An exposed strand edge poses a mixed chemical problem: its backbone offers hydrogen bonds, while the side chains around it range from oily to charged. Our site, on an Lrp/AsnC family transcriptional regulator from Thalassospira, has such a strand lying beside a helix. None of these binders was made or tested; all structures and binding effects are predictions.

The target sequence is: MIVKTVAVVDPALVGRPLKAVINLEFHRHGNQYRQDFITKTRQLAAVRQCYIVTGEVTGVLILHMQDMAEYTALCETLFDADENIVWYRTYIVTETLKDEAVIGV

The starting design, an 84-residue minibinder, is: SEAIKKILKYLKKYKGKKKFKNITNEELTELLSKIVEVALKNNMPLYFGRSRYYDEEDGKYKTRLTSLWVEIDGEEYNVLKSVQ

Structure prediction before any mutation:
Amino acid sequence: MIVKTVAVVDPALVGRPLKAVINLEFHRHGNQYRQDFITKTRQLAAVRQCYIVTGEVTGVLILHMQDMAEYTALCETLFDADENIVWYRTYIVTETLKDEAVIGV
Amino acid sequence: SEAIKKILKYLKKYKGKKKFKNITNEELTELLSKIVEVALKNNMPLYFGRSRYYDEEDGKYKTRLTSLWVEIDGEEYNVLKSVQ
Repeated sequence: MIVKTVAVVDPALVGRPLKAVINLEFHRHGNQYRQDFITKTRQLAAVRQCYIVTGEVTGVLILHMQDMAEYTALCETLFDADENIVWYRTYIVTETLKDEAVIGV
Repeated sequence: SEAIKKILKYLKKYKGKKKFKNITNEELTELLSKIVEVALKNNMPLYFGRSRYYDEEDGKYKTRLTSLWVEIDGEEYNVLKSVQ
């Protein structure tokens, strides 16, 4: 069963060469405490994936951005403005070995 | 290596607890942009973290850079301690 067909493009060729992984910790757990965060991640095109995970790290994001200026602006809007976020850590991606977001049929 | 020397040179501008503590978001963006450029050019794994803290002078919560790590030959190196 095919849900939809999408084109997969290289982020660098469309002007978003900066890829980063974000790990973060929420102070209070549960969906009721992170509704604004969820809404913002869904609205921000730079946020490609966002997960809630188990452990001391409670959130993981994959970001595709134009440059560090976009990164800083995103951090202000999404992380710094959210009092429920205790800390966040950015891992700059130097090499993508595999990235298959869509199942081929 | 030459890459780590460049990163440390960029950090030298902010040597001292008060200088780095009071870095503006504009200055931090410029600093991180230079460091990220060096890391990407040299395939150096790089991560950095920001944490929320209460700023008693301004009477409000802020975030600040609390970690900056590069990996050299499989070993992690804490470059932030050079400015603290």

Would the binder's Leu46Asn variant bind less well than the starting design? Yes, far less well, the prediction says. Leu46, on the binder's first strand, pairs its backbone with target Ile92 and rests against that residue. Asparagine loses the pairing and only grazes the target strand, suggesting that a polar amide suits this oily spot poorly. Leucine stays.

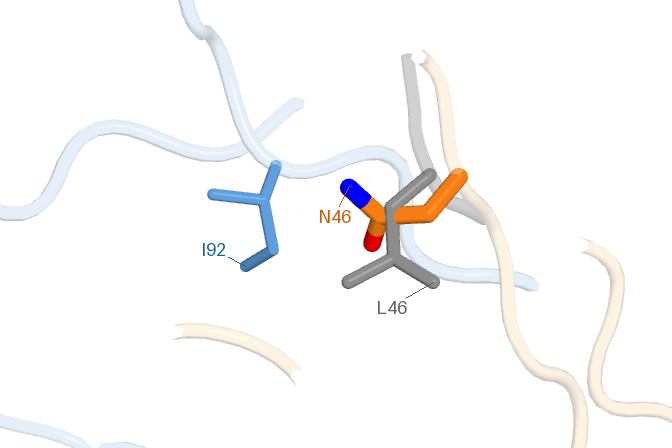
Leu46Asn beside target Ile92, with the old side chain gray, the new one orange and the target blue. These views use one predicted model apiece and draw its polar contacts as dashes; the text follows the consensus of the predictions, so the two can differ.

Does Leu40Tyr improve predicted binding, or is it a liability? It's a liability, and is dropped. From the binder's third helix, either residue touches target Ile92 and Thr94, so the contacts do not explain the decline.

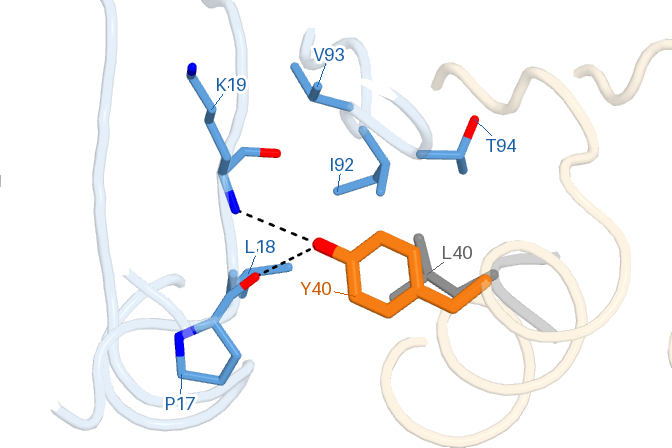
Leu40Tyr with target residues including Leu18, Ile92 and Thr94.

Compared with the starting design, does the version with Thr29Leu and Leu32Arg bind better? No, predicted binding declines. Binder Thr29 hydrogen-bonds to target Thr72 and touches Met68 and Ala69, whereas leucine finds no lasting partner. Arg32 still meets target Met68, but other contacts along the binder helix disappear, including the hydrogen bond to target Glu76. Either change could be responsible, and neither is kept.

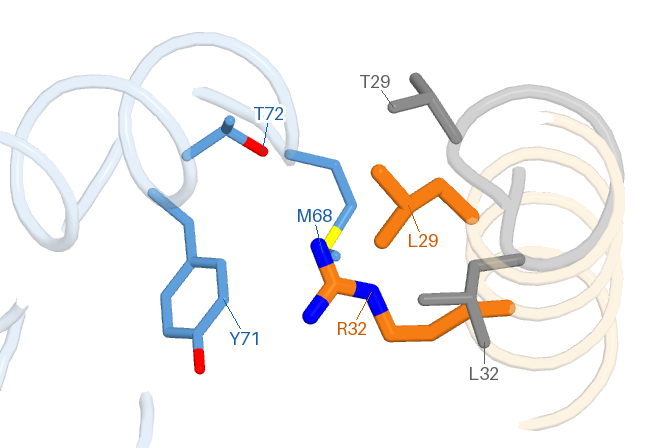
Thr29Leu and Leu32Arg near target Met68, Tyr71 and Thr72, with the old binder overlaid on the new pose.

Would Asn25Arg weaken binding? No, it is predicted to strengthen it. Asn25, on the binder's third helix, hydrogen-bonds to target Glu76. Arginine makes a salt bridge there and lies along target Thr72 and Ala73, while binder Leu28 now reaches Thr72. Both positive charge and length probably help. This becomes the best design so far.

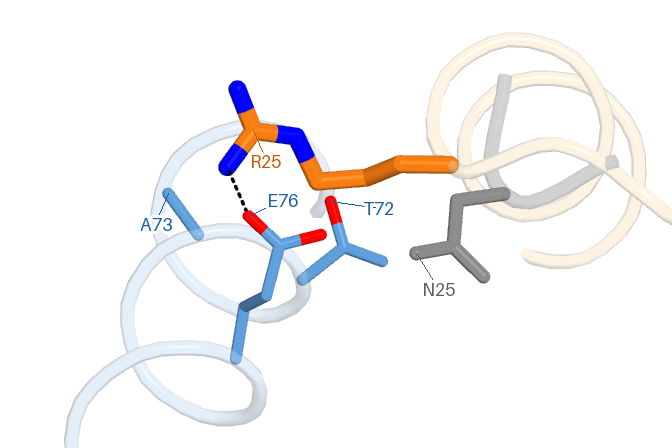
Asn25Arg with target Thr72, Ala73 and Glu76.

Do Leu46Ile and Arg52Lys together help or hinder? They improve modelled binding, and both are carried forward. Isoleucine preserves leucine's backbone pairing and packing with target Ile92. Further along the binder strand, lysine keeps arginine's hydrogen bonds to the backbone of target Phe79, Asp82, Ile85 and Val86. It gives up the bond to Asp80 and the contact with Glu83, leaning on Asp80 and Val86 instead. This trial cannot divide the credit.

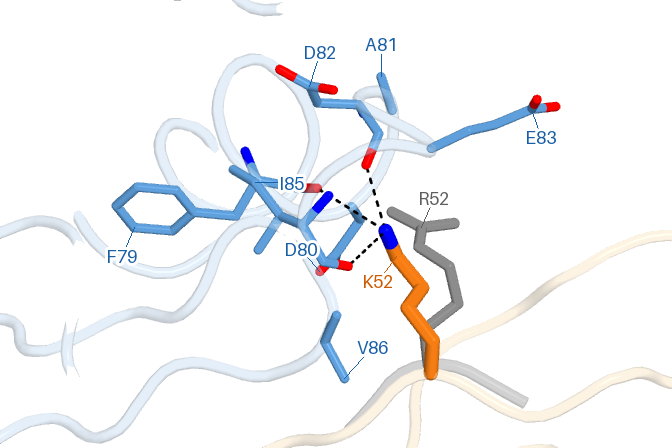
Arg52Lys with target residues including Phe79, Asp80, Asp82, Ile85 and Val86.

Against the best design so far, does Arg25Asn improve binding? No, computed binding falls. The salt bridge to target Glu76 reverts to a hydrogen bond, and binder residues 25 and 28 both let go of target Thr72. That supports the earlier reading of arginine, which stays.

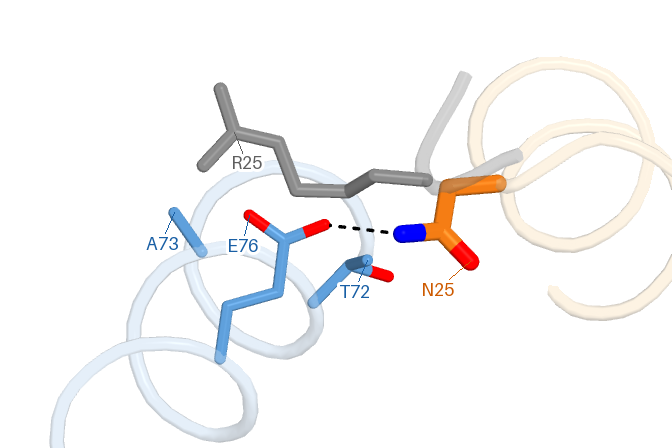
Arg25Asn with target Thr72, Ala73 and Glu76.

Would the Arg50His variant bind less well than the best design so far? Yes, the predicted loss is large. Arg50, on the binder's first strand, forms a salt bridge with target Asp80. Histidine retains backbone pairing and packing with target Tyr88, but loses the bridge and a further hydrogen bond to Tyr88. Being shorter and mostly uncharged, it probably cannot serve the aspartate. Arginine remains.

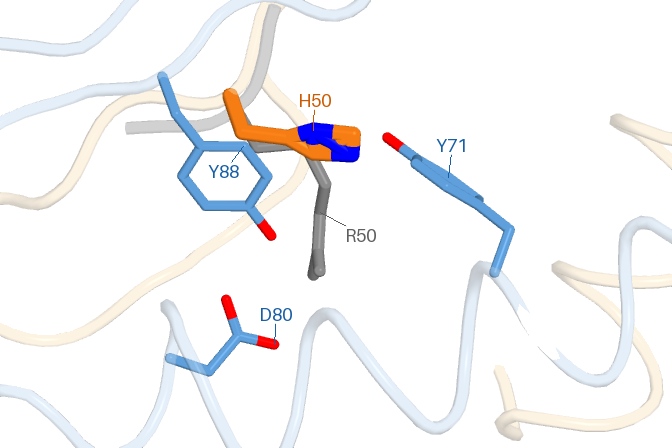
Arg50His with target Tyr71, Asp80 and Tyr88.

Is Ser33Thr an improvement or a liability? Neither; it is predicted to be neutral. Both small side chains sit against target Met68 from the binder helix, and a new contact between binder Leu32 and target Tyr71 brings no evident benefit. Serine is retained.

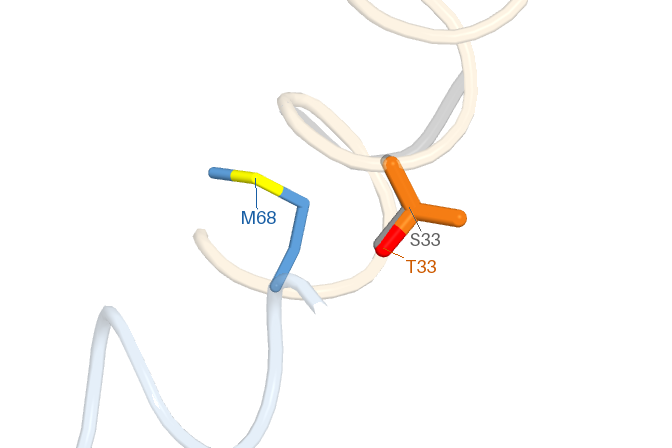
Ser33Thr beside target Met68.

Does the Leu32Trp version bind better than the best design so far? No, modelled binding drops sharply. Tryptophan keeps leucine's contact with target Met68 and adds Tyr71, but binder Leu28 parts from target Thr72, and binder Lys52 stops nestling against target Val86. The bulky ring may disturb the surrounding fit, so an added contact need not be a gain. Leucine stays.

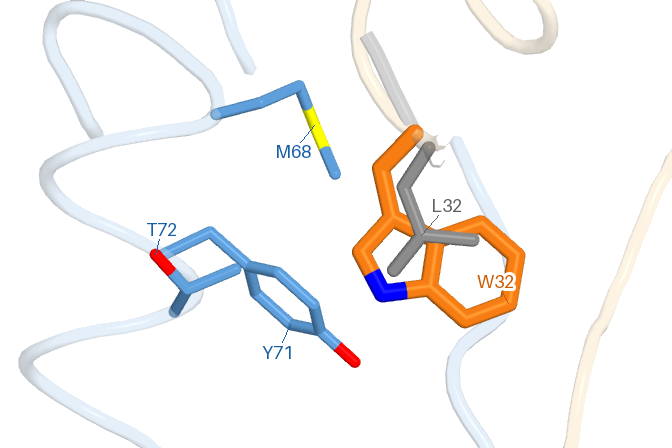
Leu32Trp with target Met68, Tyr71 and Thr72.

Would Gly49Gln make the design bind less well? No, it is expected to bind better. Glycine, in the binder's first strand, hardly meets the target. Glutamine lies against target Trp87 and Arg89 and hydrogen-bonds to the latter. It plausibly helps by covering that surface, and may also steady the strand, since glycine is so flexible. Gln49 joins the best design so far.

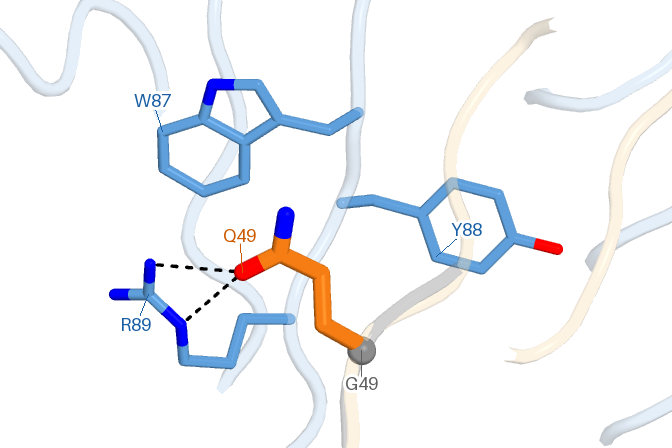
Gly49Gln with target Trp87, Tyr88 and Arg89.

Does Lys52Arg help predicted binding, or harm it? Neither, so lysine stays. Arginine regains the bond to target Asp80's backbone and the contact with Glu83, but either positive side chain seems able to satisfy the backbone oxygens here. This suggests that Leu46Ile supplied the earlier joint gain, although the binder has since acquired Gln49.

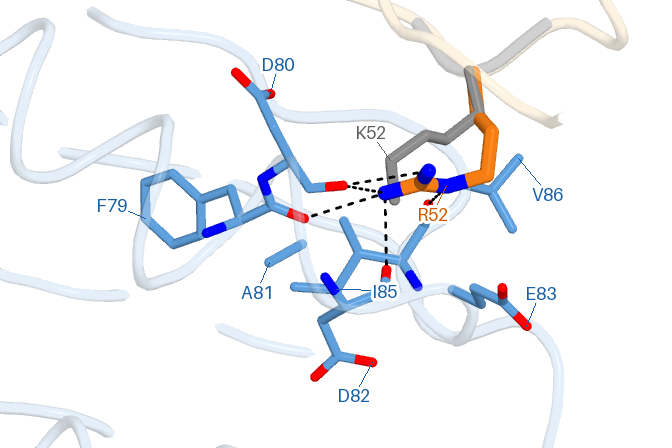
Lys52Arg with target residues including Phe79, Asp80, Asp82, Glu83 and Ile85.

Compared with the best design so far, has the Gln49Arg version improved? No, predicted binding is on a par. Arginine still covers target Trp87 and Arg89, but loses the hydrogen bond and brings a like charge near Arg89. Covering the surface may therefore matter more than that bond. Glutamine is kept.

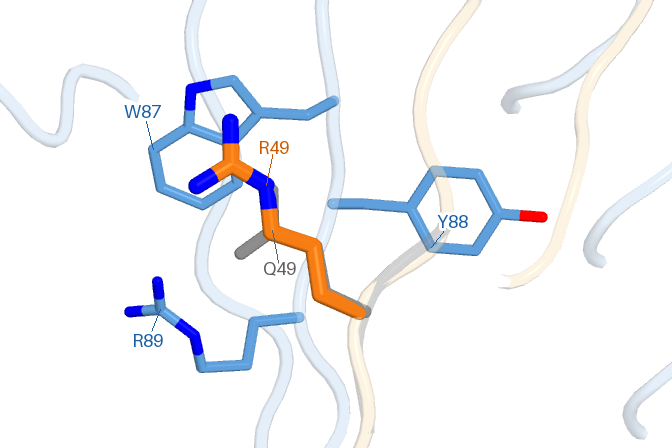
Gln49Arg with target Trp87, Tyr88 and Arg89.

Would Lys52Arg combined with Tyr61Trp bind less well? No, about as well, by prediction. Arginine again engages much the same stretch of target backbone as lysine. Position 61, on the binder's second strand, makes no persistent contact with the target whichever ring it carries. Neither change is adopted.

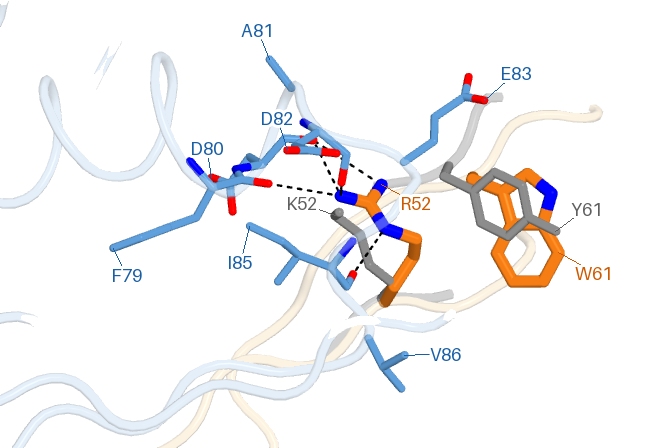
Lys52Arg and Tyr61Trp with target residues including Asp80, Asp82, Glu83 and Val86.

Is Ile46Val a benefit or a cost? Neither; its computed effect is neutral. Valine maintains both backbone pairing and packing with target Ile92. Like isoleucine, it is oily and branches near the backbone, a shape that favors strands and might explain an advantage over leucine. Isoleucine remains.

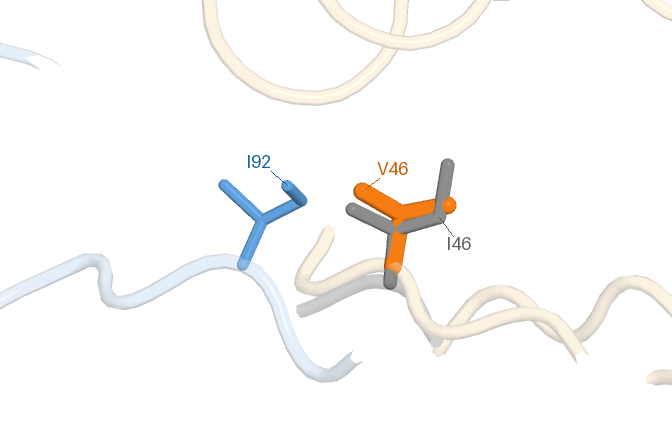
Ile46Val beside target Ile92.

Set beside the best design so far, does Arg25Glu bind better? No, predicted binding declines. Glutamate has no stable hold on the target, losing the salt bridge to Glu76 and the packing along Thr72 and Ala73. Binder Leu28 also leaves target Thr72. Repulsion between the glutamates may contribute, and arginine stays.

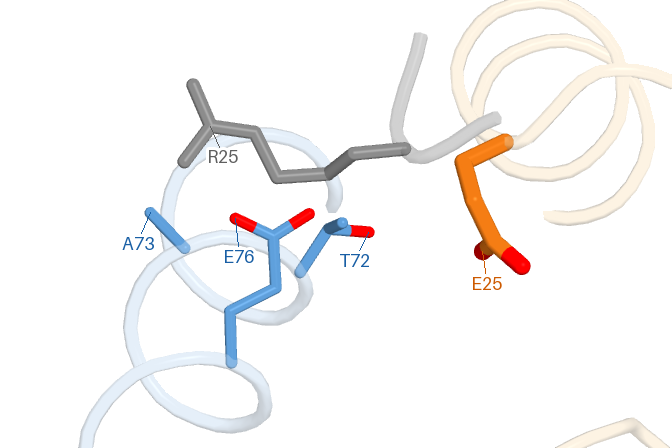
Arg25Glu with target Thr72, Ala73 and Glu76.

Would the Gln49Lys variant bind less well? No, it is expected to bind about as well. Like arginine, lysine rests on target Trp87 and Arg89, trading the hydrogen bond for a nearby like charge. A long side chain again appears sufficient, and glutamine stays in place.

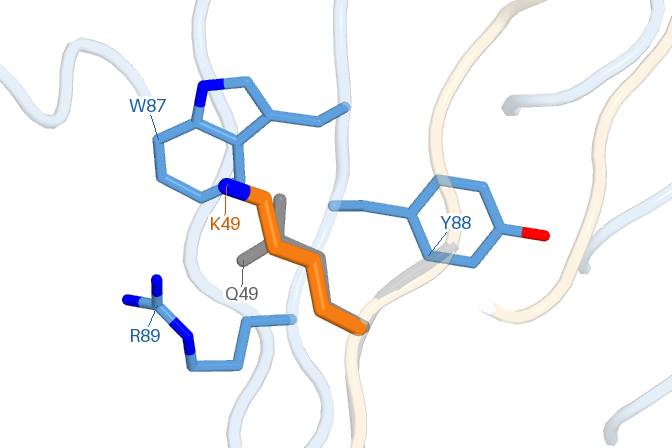
Gln49Lys with target Trp87, Tyr88 and Arg89.

Does Leu28Ile improve binding, or is it a liability? Neither, according to the prediction. Both isomers touch target Thr72 from the binder helix, so the branching seems unimportant here. Leucine is retained.

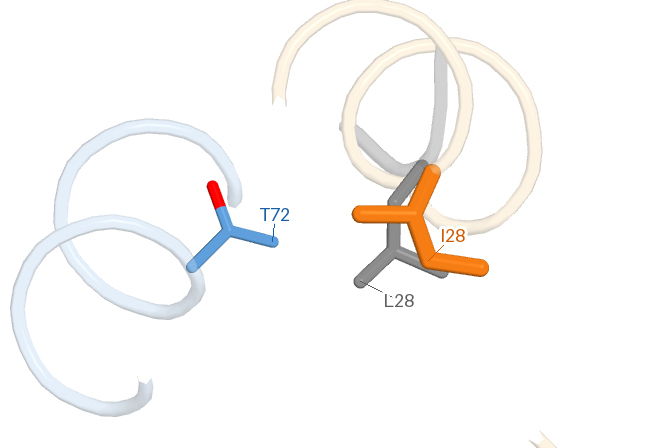
Leu28Ile beside target Thr72.

The best design overall carries Asn25Arg, Leu46Ile, Gly49Gln and Arg52Lys. It is predicted to bind far better than the start, and its interface is modelled with confidence.

Its sequence is: SEAIKKILKYLKKYKGKKKFKNITREELTELLSKIVEVALKNNMPIYFQRSKYYDEEDGKYKTRLTSLWVEIDGEEYNVLKSVQ

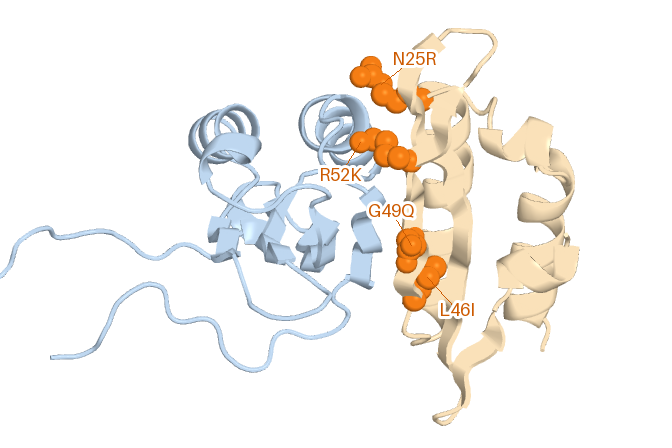
The whole final complex, with the target pale blue, the binder pale orange and side chains that differ from the start as orange spheres.

What does this target want from a binder? The predictions favor a strand that pairs with its exposed edge from Val86 to Ile92. On that binder strand, they favor isoleucine or valine at 46 against target Ile92, a long side chain at 49 over Trp87 and Arg89, arginine at 50 for Asp80, and lysine or arginine at 52 for the nearby backbone oxygens. Binder Tyr47, Phe48 and Thr63 also sit in the interface, though no trial varies them.

On the binder helix, the predictions favor arginine at 25 facing target Glu76, leucine or isoleucine at 28, serine or threonine at 33, and leucine at 32 and 40 against target Met68 and Ile92 respectively. They argue against tryptophan at 32, tyrosine at 40, and Thr29Leu combined with Leu32Arg. They also disfavor a polar amide at 46, glycine at 49, and giving up the arginine salt bridge at either 25 or 50.